The binder, a nanobody, covers a surface of an archaeal DUF424 domain-containing protein that is built mainly from beta strands, with helices and loops alongside. Nothing here rests on a binding measurement: the structures and the effects of all replacements are predictions.

Target sequence: MPFAVRQTDYQKNPMLNICDAELLGKTIVEGELNMHISESYYGERFVEKEEAETLLKNSAIINLVGDETISLSLGLGIGSENAVKKISGVPFLIVFKM

Starting nanobody: QVQLVESGGGLVQPGGSLRLSCAASGRFSSGDYDNWVRQPPGKGLEWVSGIWGDGSSTTYADSVEGRFTIIRDNDKKMVYLQMTSLKTEDTAVYYCARTEYDDGGVLYEGQGTQVTVSS

Folding the sequences together gives this model.
Amino acid sequence: MPFAVRQTDYQKNPMLNICDAELLGKTIVEGELNMHISESYYGERFVEKEEAETLLKNSAIINLVGDETISLSLGLGIGSENAVKKISGVPFLIVFKM
Amino acid sequence: QVQLVESGGGLVQPGGSLRLSCAASGRFSSGDYDNWVRQPPGKGLEWVSGIWGDGSSTTYADSVEGRFTIIRDNDKKMVYLQMTSLKTEDTAVYYCARTEYDDGGVLYEGQGTQVTVSS
């Protein structure tokens, strides 16, 4: 299953933490920046593309990491390329939907 | 761990101005991404503005661009939202939110401050 996900709440709004499954547990380093893609924050369970699309559409806040995950979200019209930050070539995005 | 506390909300007339403050505990780093989001009555969340901790950019929702300014003060450990030309549509609970990329991209959230724009 290509996506790791964790569903939670932000101020009683559904929140999704989602990343490429292959990134889970890795640390991305750029200069002094160390980003650990933690299992406790992103890796509650693994899902296939179809369920990932449903979760993306149904969440009010989405925290996204990785090429596959962000490409999937942008392809659905969720988020903006201009808001993506790359850290050592790994893309990161947070989306707050209407 | 980071705690965010919003303040500065209140009742203001249309066309008025208000400045929201977000006090952040813990460190301020270049890997922070600070945001203001709002929830109007009976509606979902709406992103308002974001600022990168490294000073690289500020961004705004179309509905507030030109009227709102996000400010990050590293010395005071404060994030502000300066609001001008307020409209009744700006009525909402306003939250500050921080993504800390040094902390795995974890989102920290405040409890919100109410802004009411009414004549």
């Amino acid at each position: 299953m290509p996506f790791a996900v964790r569903q939670t709440d932000y101020q009683k709004n559904p929140m999704l933490n989602i990343c490429d499954a292959e990134l889970l547990g890795k640390t991305i380093v750029e200069g002094e920046l160390n980003m650990h893609i933690s299992e406790s924050y992103y890796g509650e369970r693994f899902v296939e593309k179809e369920e990932a699309e449903t979760l993306l559409k149904n969440s009010a806040i989405i925290n996204l990491v990785g090429d596959e995950t962000i490409s999937l979200s942008l392809g659905l019209g969720i988020g903006s390329e201009n808001a993506v930050k790359k850290i050592s070539g790994v893309p990161f995005l947070i989306v707050f939907k209407m | 761990q980071v705690q965010l506390v919003e303040s500065g909300g209140g009742l203001v007339q249309p066309g008025g101005s208000l400045r929201l403050s977000c006090a952040a505990s813990g460190r301020f780093s270049s890997g922070d991404y600070d945001n203001w989001v709002r929830q109007p009555p009976g509606k979902g969340l709406e992103w308002v503005s974001g600022i990168w901790g490294d000073g690289s950019s500020t961004t705004y929702a179309d509905s507030v661009e030109g009227r709102f300014t996000i400010i990050r003060d590293n010395d005071k450990k404060m994030v502000y939202l300066q609001m001008t030309s307020l409209k009744t549509e700006d009525t909402a609970v306003y939250y500050c939110a921080r993504t800390e990329y040094d902390d795995g991209g974890v989102l920290y959230e405040g409890q919100g401050t109410q802004v009411t724009v009414s004549s």

Numbering runs sequentially along each chain and follows no antibody scheme. At the start, the binder's Tyr33, Asn35, Val37 and Trp47 cover the target's Ile94 and Phe96, while its Trp52 and Asp54 meet target Lys85. The long CDR3 loop reaches target residues including Tyr10, Met35, Tyr41 and Phe92. Each candidate is made from, and compared with, the best design so far, called the template.

## Candidate 1

Three CDR3 replacements come together: Gly104 to Asn, Gly105 to Ser and Leu107 to Lys. Gly104 only grazes the target, the Gly105 backbone hydrogen-bonds to target Asn63, and Leu107 lies against target Tyr10, Met15, Ile94 and Phe96. Predicted affinity is lower, and no reliable binding position emerges. A charge in that hydrophobic patch is a plausible cause, though the lost glycines may also matter.

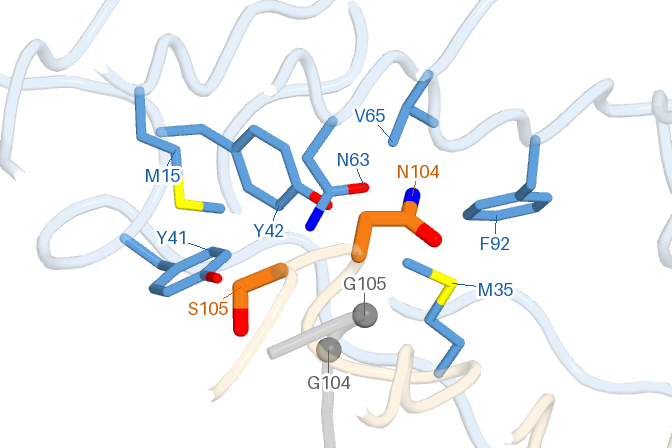
Gly104 to Asn and Gly105 to Ser overlaid on the template's pose, with old side chains gray, new ones orange and target residues, including Tyr41, Tyr42 and Asn63, blue. In every panel, a dashed line is a polar contact in that particular model; only those that persist from model to model count as bonds in the text.

## Candidate 2

The binder takes Tyr33 to Trp and Gly104 to Asp. The tyrosine rests on target Ile94, and the glycine sits loosely near target Tyr41 and Tyr42. Predicted affinity is essentially unchanged, so the template stays. Trp33 still covers Ile94 and Asp104 meets Tyr41, but the salt bridge from binder Asp54 to target Lys85 disappears. Gains and losses may cancel.

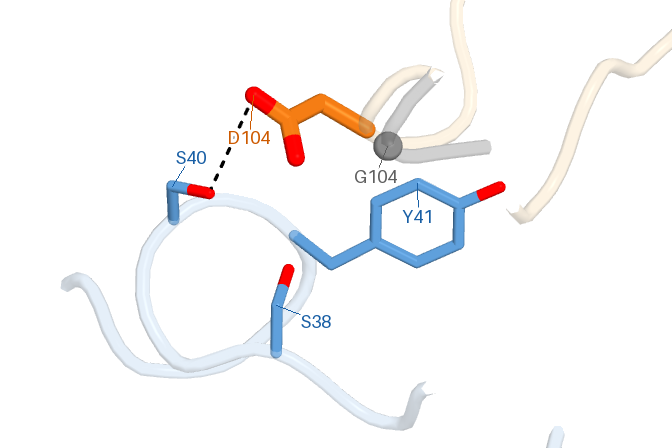
Gly104 to Asp near target Ser38, Ser40 and Tyr41, with the template overlaid on the new pose.

## Candidate 3

Trp52 to Phe shrinks the binder ring lying on target Lys85, while Leu107 to Lys alters the contact with the patch around target Phe96. The pair is computed to be unfavorable, and the nanobody cannot be placed with confidence. Sharing Lys107 with candidate 1 makes that charge a suspect, although it is not tested alone.

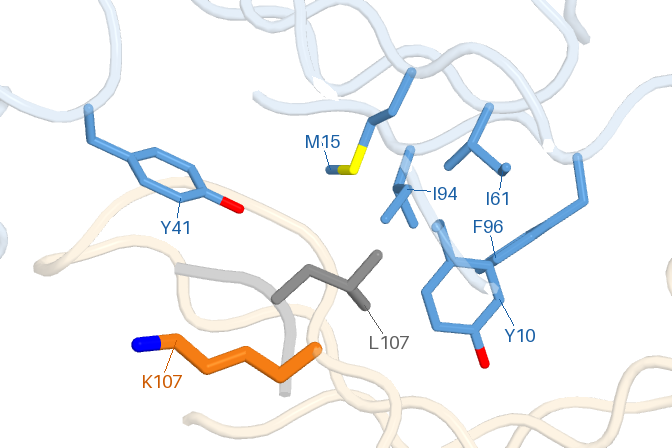
Leu107 to Lys overlaid on the template's pose, among target Tyr10, Met15, Ile94 and Phe96.

## Candidate 4

Ser57 to Gly removes a CDR2 side chain that has no lasting contact with the target. Predicted affinity is higher, and Gly57 enters the template. The glycine makes no steady contact either, so contacts do not explain the gain.

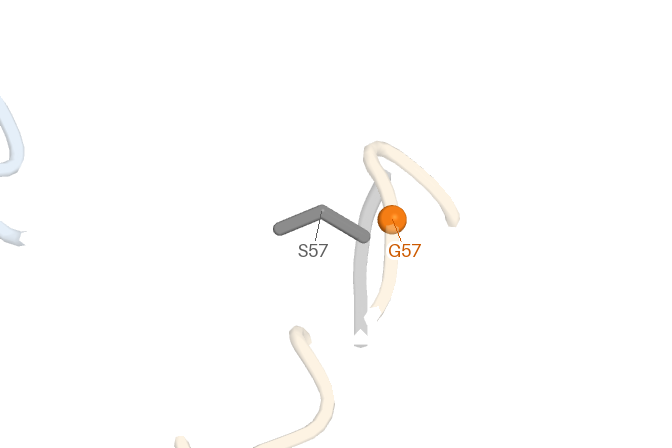
Ser57 to Gly, with no target residue near enough to show.

## Candidate 5

Gly31 to Trp in CDR1 accompanies Tyr101 to Leu in CDR3. Gly31 hardly reaches target Leu33, whereas Tyr101 lies on target Lys85, Ile87 and Phe92. The combination is computed to be strongly favorable and becomes the template.

Trp31 covers Leu33 and Lys85, and Leu101 keeps Phe92. The nanobody also shifts, so that its Trp47 forms a backbone-to-backbone hydrogen bond with target Met98 and its Tyr33 reaches target Phe96, while its Val37 and Leu45 give up contacts. Both the added nonpolar surface and the new seating may contribute.

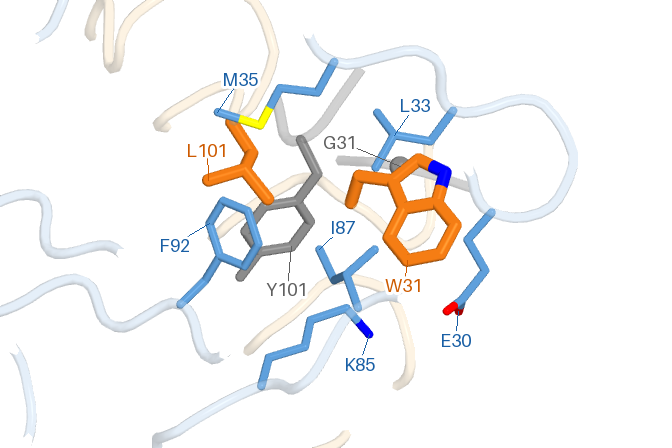
Tyr101 to Leu and Gly31 to Trp beside target Leu33, Lys85, Ile87 and Phe92.

## Candidate 6

Trp31 to Thr puts a small branched side chain where the binder's indole spans target Leu33 and Lys85. This lowers predicted affinity. Thr31 touches target Leu33 and Met35 but not Lys85, suggesting that the large ring's reach is useful in this template.

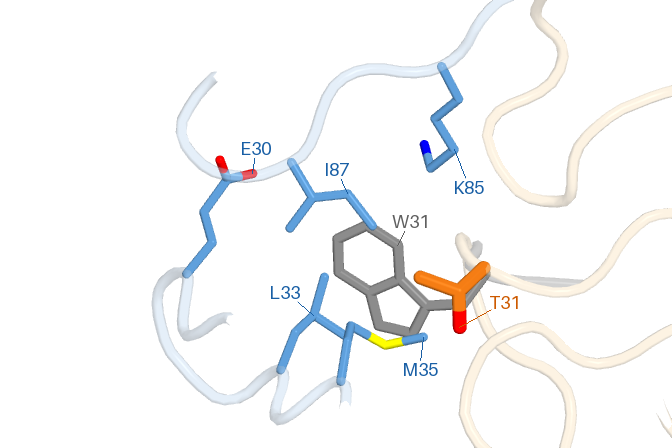
Trp31 to Thr with target Leu33, Met35 and Lys85.

## Candidate 7

Trp31 to Gly takes the same ring off target Leu33 and Lys85, restoring the binder's starting residue. The reversal is computed to be unfavorable. Glycine only brushes those two residues, and a new backbone hydrogen bond from binder Ser30 to Lys85 apparently fails to compensate. The tryptophan therefore seems to account for at least part of candidate 5's gain.

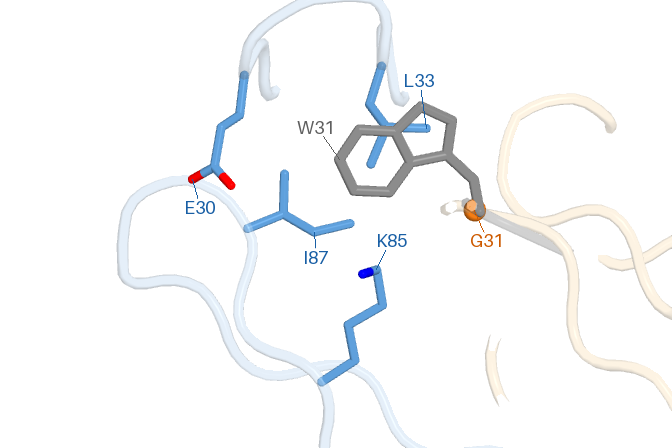
Trp31 to Gly with target Leu33, Lys85 and Ile87.

## Candidate 8

The binder replacements are Ser30 to Thr, Asp54 to Gly and Asp103 to Thr. Asp54 forms a salt bridge with target Lys85, while Ser30 and Asp103 make glancing contact with target Lys85 and Tyr41, respectively. Predicted affinity is lower than the template's. The Thr30 backbone hydrogen-bonds to Lys85, Thr103 remains peripheral and Gly54 loses touch with the target. The missing charge pair is the likeliest cost, though it is not isolated.

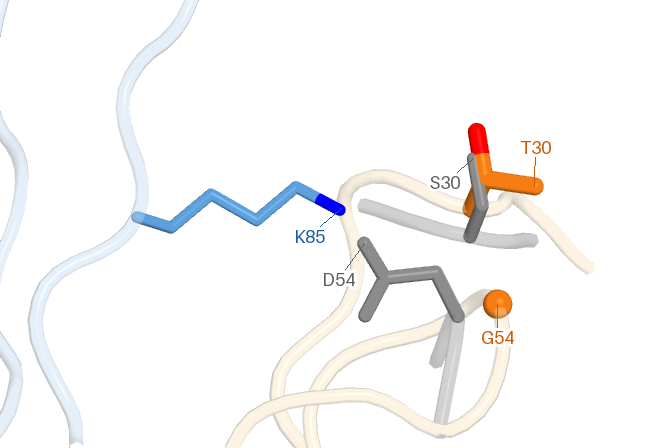
Ser30 to Thr and Asp54 to Gly around target Lys85.

## Candidate 9

Trp31 to Thr now comes with Asp102 to Leu and Gly105 to Pro. The binder's Trp31 lies on target Leu33 and Lys85, its Asp102 on target Leu33 and Met35, and its Gly105 just skims target Met15 and Asn63. The set is computed to be favorable, and all three are carried forward.

Thr31 and Leu102 both cover Leu33 and Met35, and Pro105 nestles among target Asn17, Tyr41, Tyr42 and Asn63. The binder's Val106 also gains contact with Tyr41. Since Thr31 alone lowers predicted affinity, the benefit probably comes from CDR3, where leucine suits its nonpolar neighbors and proline may stiffen the loop.

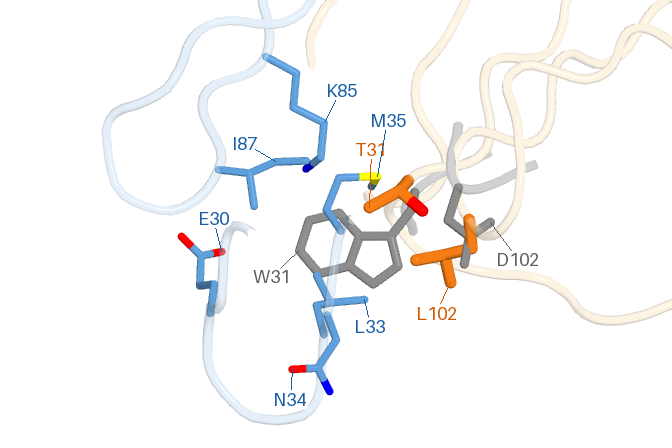
Trp31 to Thr and Asp102 to Leu near target Leu33, Met35 and Lys85.

## Candidate 10

Val106 to Leu lengthens the binder side chain resting on target Tyr41. Predicted affinity is much lower. Leu106 leaves Tyr41 and only grazes target Tyr10. Valine's compact, beta-branched shape may fit this spot or support the loop in a way that leucine cannot.

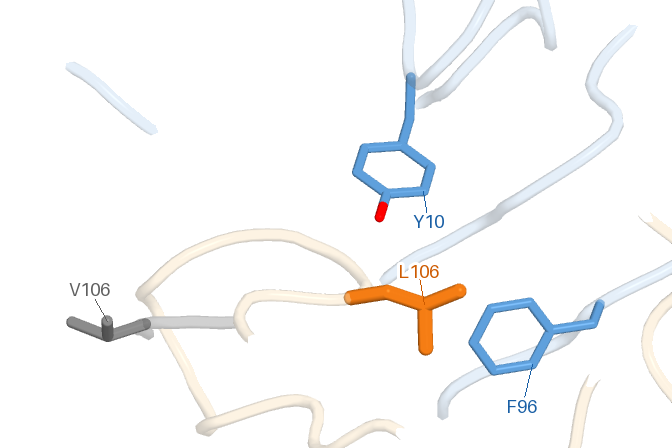
Val106 to Leu near target Tyr10 and Phe96, with the template overlaid on the new pose.

## Candidate 11

This candidate pairs Trp52 to Glu with Leu101 to Arg. The binder's Trp52 now hydrogen-bonds to the backbone of target Ala83 and lies against target Lys85, Phe92 and Ile94. Its Leu101 touches target Met35, Phe92 and Ile94. The result is computed to be highly unfavorable, with no dependable bound arrangement. Two charged groups would probably be costly to bury on this largely nonpolar surface.

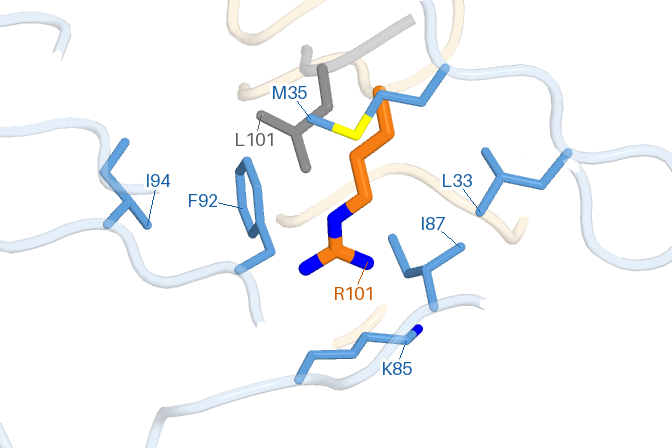
Leu101 to Arg among target Met35, Ile87, Phe92 and Ile94.

## Candidate 12

Trp52 to Gln alone replaces the binder ring that joins target Ala83, Lys85, Phe92 and Ile94. Predicted affinity is far lower, and the complex has no well-defined geometry. Glutamine can donate a hydrogen bond as tryptophan does, so the broad aromatic face, or the way it positions that bond, seems to be what matters.

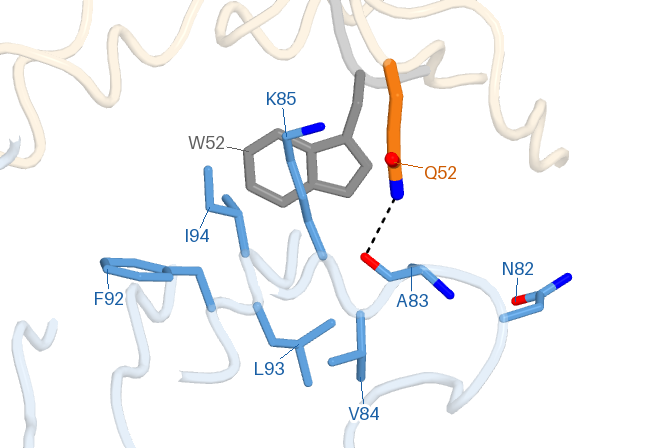
Trp52 to Gln beside target Ala83, Lys85, Phe92 and Ile94.

## Candidate 13

The binder receives Tyr33 to Asp, Trp52 to Phe and Gly104 to Ser. Tyr33 covers target Ile94 and Phe96, Trp52 bonds to target Ala83 while covering the nearby strands, and Gly104 lightly touches target Tyr41 and Tyr42. Together they are computed to be very unfavorable, leaving the nanobody's placement uncertain. Aspartate brings charge to a hydrophobic patch and phenylalanine lacks the indole's hydrogen-bond donor, but the individual effects cannot be separated.

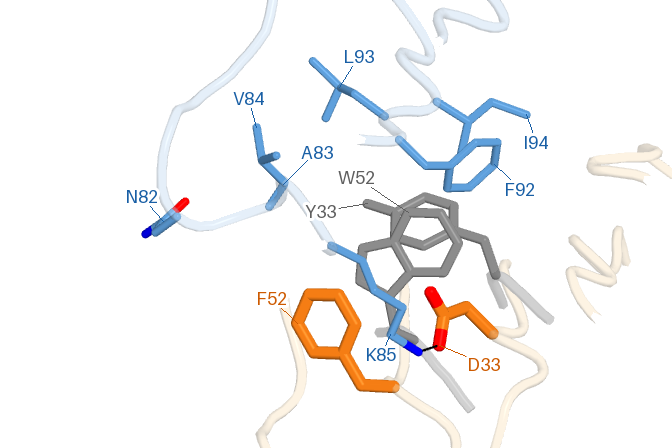
Trp52 to Phe and Tyr33 to Asp with target Ala83, Lys85, Phe92 and Ile94.

## Candidate 14

Trp52 to Met is combined with Asp103 to Val. The binder's tryptophan engages target Ala83, Lys85, Phe92 and Ile94, and the aspartate's backbone hydrogen-bonds to target Tyr41. A much lower predicted affinity follows. Val103 preserves the backbone bond, whereas Met52 retains only Lys85, and binder Pro105 loses target Tyr42. As in candidate 12, the missing indole is the likely cause, here despite a hydrophobic substitute.

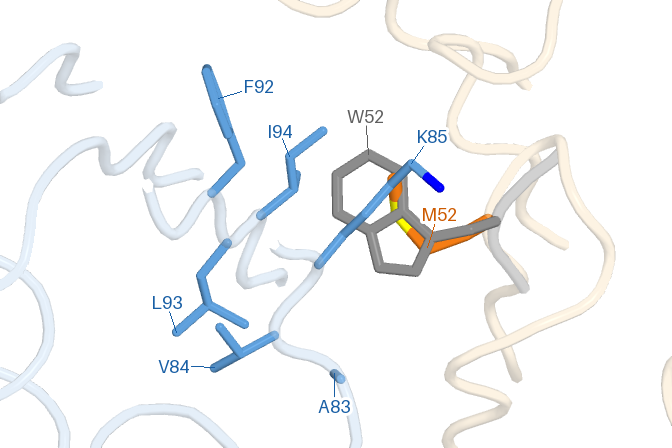
Trp52 to Met facing target Ala83, Lys85, Phe92 and Ile94.

## Candidate 15

Thr31 to Gly and Pro105 to Gly restore two of the binder's starting residues. The threonine touches target Leu33 and Met35, and the proline target Asn17, Tyr41, Tyr42 and Asn63. This is computed to be strongly unfavorable. Both glycines make only faint contact, and binder Leu101 comes off target Ile94. Lost packing and looser loops could each contribute, with the share of either position unknown.

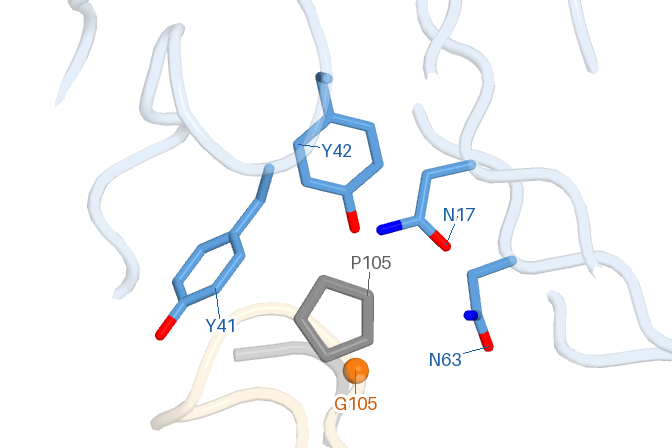
Pro105 to Gly among target Asn17, Tyr41, Tyr42 and Asn63.

## Candidate 16

Ser30 to Arg alters a binder residue that scarcely meets target Lys85, and Leu107 to Val shortens one lying on target Tyr10 and Phe96. Predicted affinity comes out lower. Arg30 forms a salt bridge with target Glu30 but sits close to the positive Lys85. Val107 trades Phe96 for target Met15, and binder Trp47 loses its hold on target Met98. Repulsion, lost contacts or both may outweigh the new bridge.

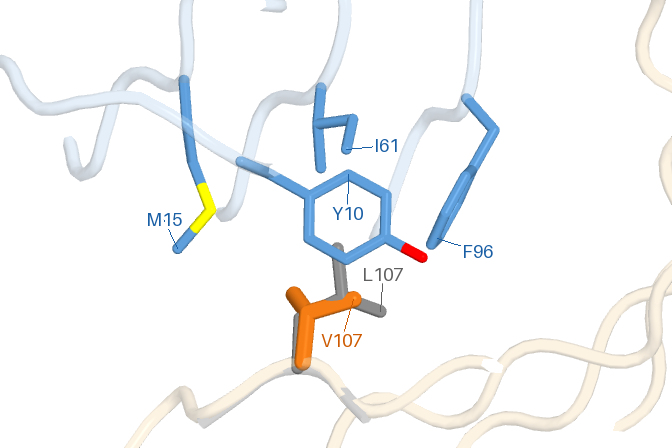
Leu107 to Val with target Tyr10, Met15, Ile61 and Phe96.

## Candidate 17

Here the binder carries Tyr33 to Asp, Pro105 to Ser and Val106 to Ser. The tyrosine covers target Ile94 and Phe96, the proline sits by target Tyr41 and Tyr42, and the valine also leans on Tyr41. Predicted affinity is far lower, and no convincing docked position is found. Small polar groups probably cannot replace the packing at these sites, though no single replacement can be blamed.

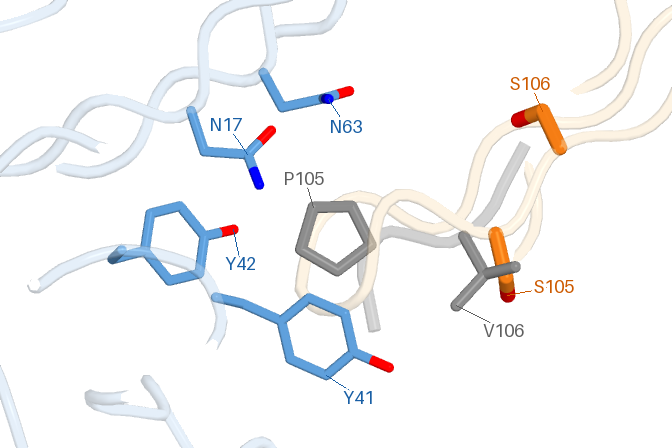
Pro105 to Ser and Val106 to Ser overlaid on the template's pose, near target Asn17, Tyr41, Tyr42 and Asn63.

## Candidate 18

Leu102 to Asp returns the starting residue to the binder position covering target Leu33 and Met35. The replacement is computed to be unfavorable by a wide margin. Asp102 keeps Leu33 and hydrogen-bonds to the backbone of target Asn34, but leaves Met35. The nanobody shifts, separating its Thr31 from Met35 and its Trp47 from target Met98. This single change suggests that nonpolar cover here is worth more than the added hydrogen bond.

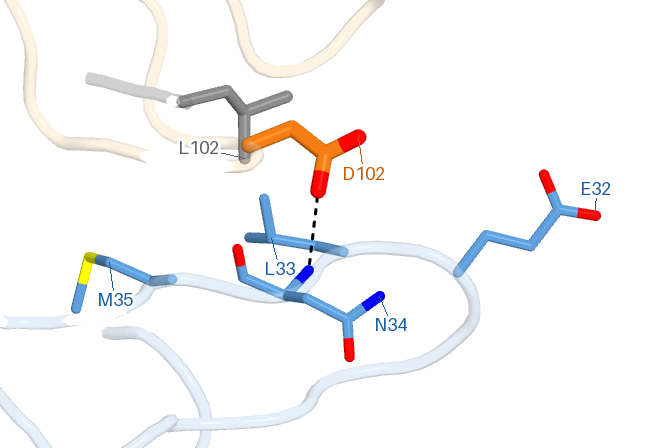
Leu102 to Asp beside target Glu32, Leu33, Asn34 and Met35.

## The resulting design

Candidate 9 is the best design overall, with a confidently modelled interface and a predicted affinity much higher than at the start. It carries Gly31 to Thr, Ser57 to Gly, Tyr101 to Leu, Asp102 to Leu and Gly105 to Pro.

Final sequence: QVQLVESGGGLVQPGGSLRLSCAASGRFSSTDYDNWVRQPPGKGLEWVSGIWGDGSGTTYADSVEGRFTIIRDNDKKMVYLQMTSLKTEDTAVYYCARTELLDGPVLYEGQGTQVTVSS

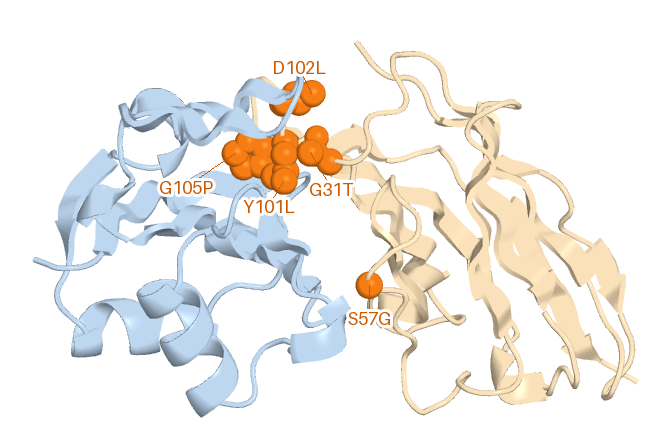
The whole final complex, with the target pale blue, the binder pale orange and side chains that differ from the start as orange spheres.

## What the target wants

The predictions favor aromatic and aliphatic cover over the target's Phe92, Ile94 and Phe96, supplied by the binder's Tyr33, Trp47, Trp52, Leu101 and Leu107. Among these, the evidence is clearest for Trp52, which combines a broad ring with a hydrogen bond to the target backbone. Over target Leu33 and Met35, they favor leucine at binder position 102 and a side chain at 31, where tryptophan outperforms both threonine and glycine in direct comparisons.

Around target Tyr41, the preferred binder residues are compact: Val106, where even leucine is costly, and Pro105, which is tested only alongside other changes. The best design also keeps its Asp54 paired with target Lys85, its Trp47 backbone bonded to target Met98, and Gly57, whose benefit is unexplained. The predictions argue against charged residues at binder positions 33, 52, 101, 102 and 107, although only 102 is isolated for charge, and against giving up close nonpolar packing for an extra hydrogen bond or salt bridge.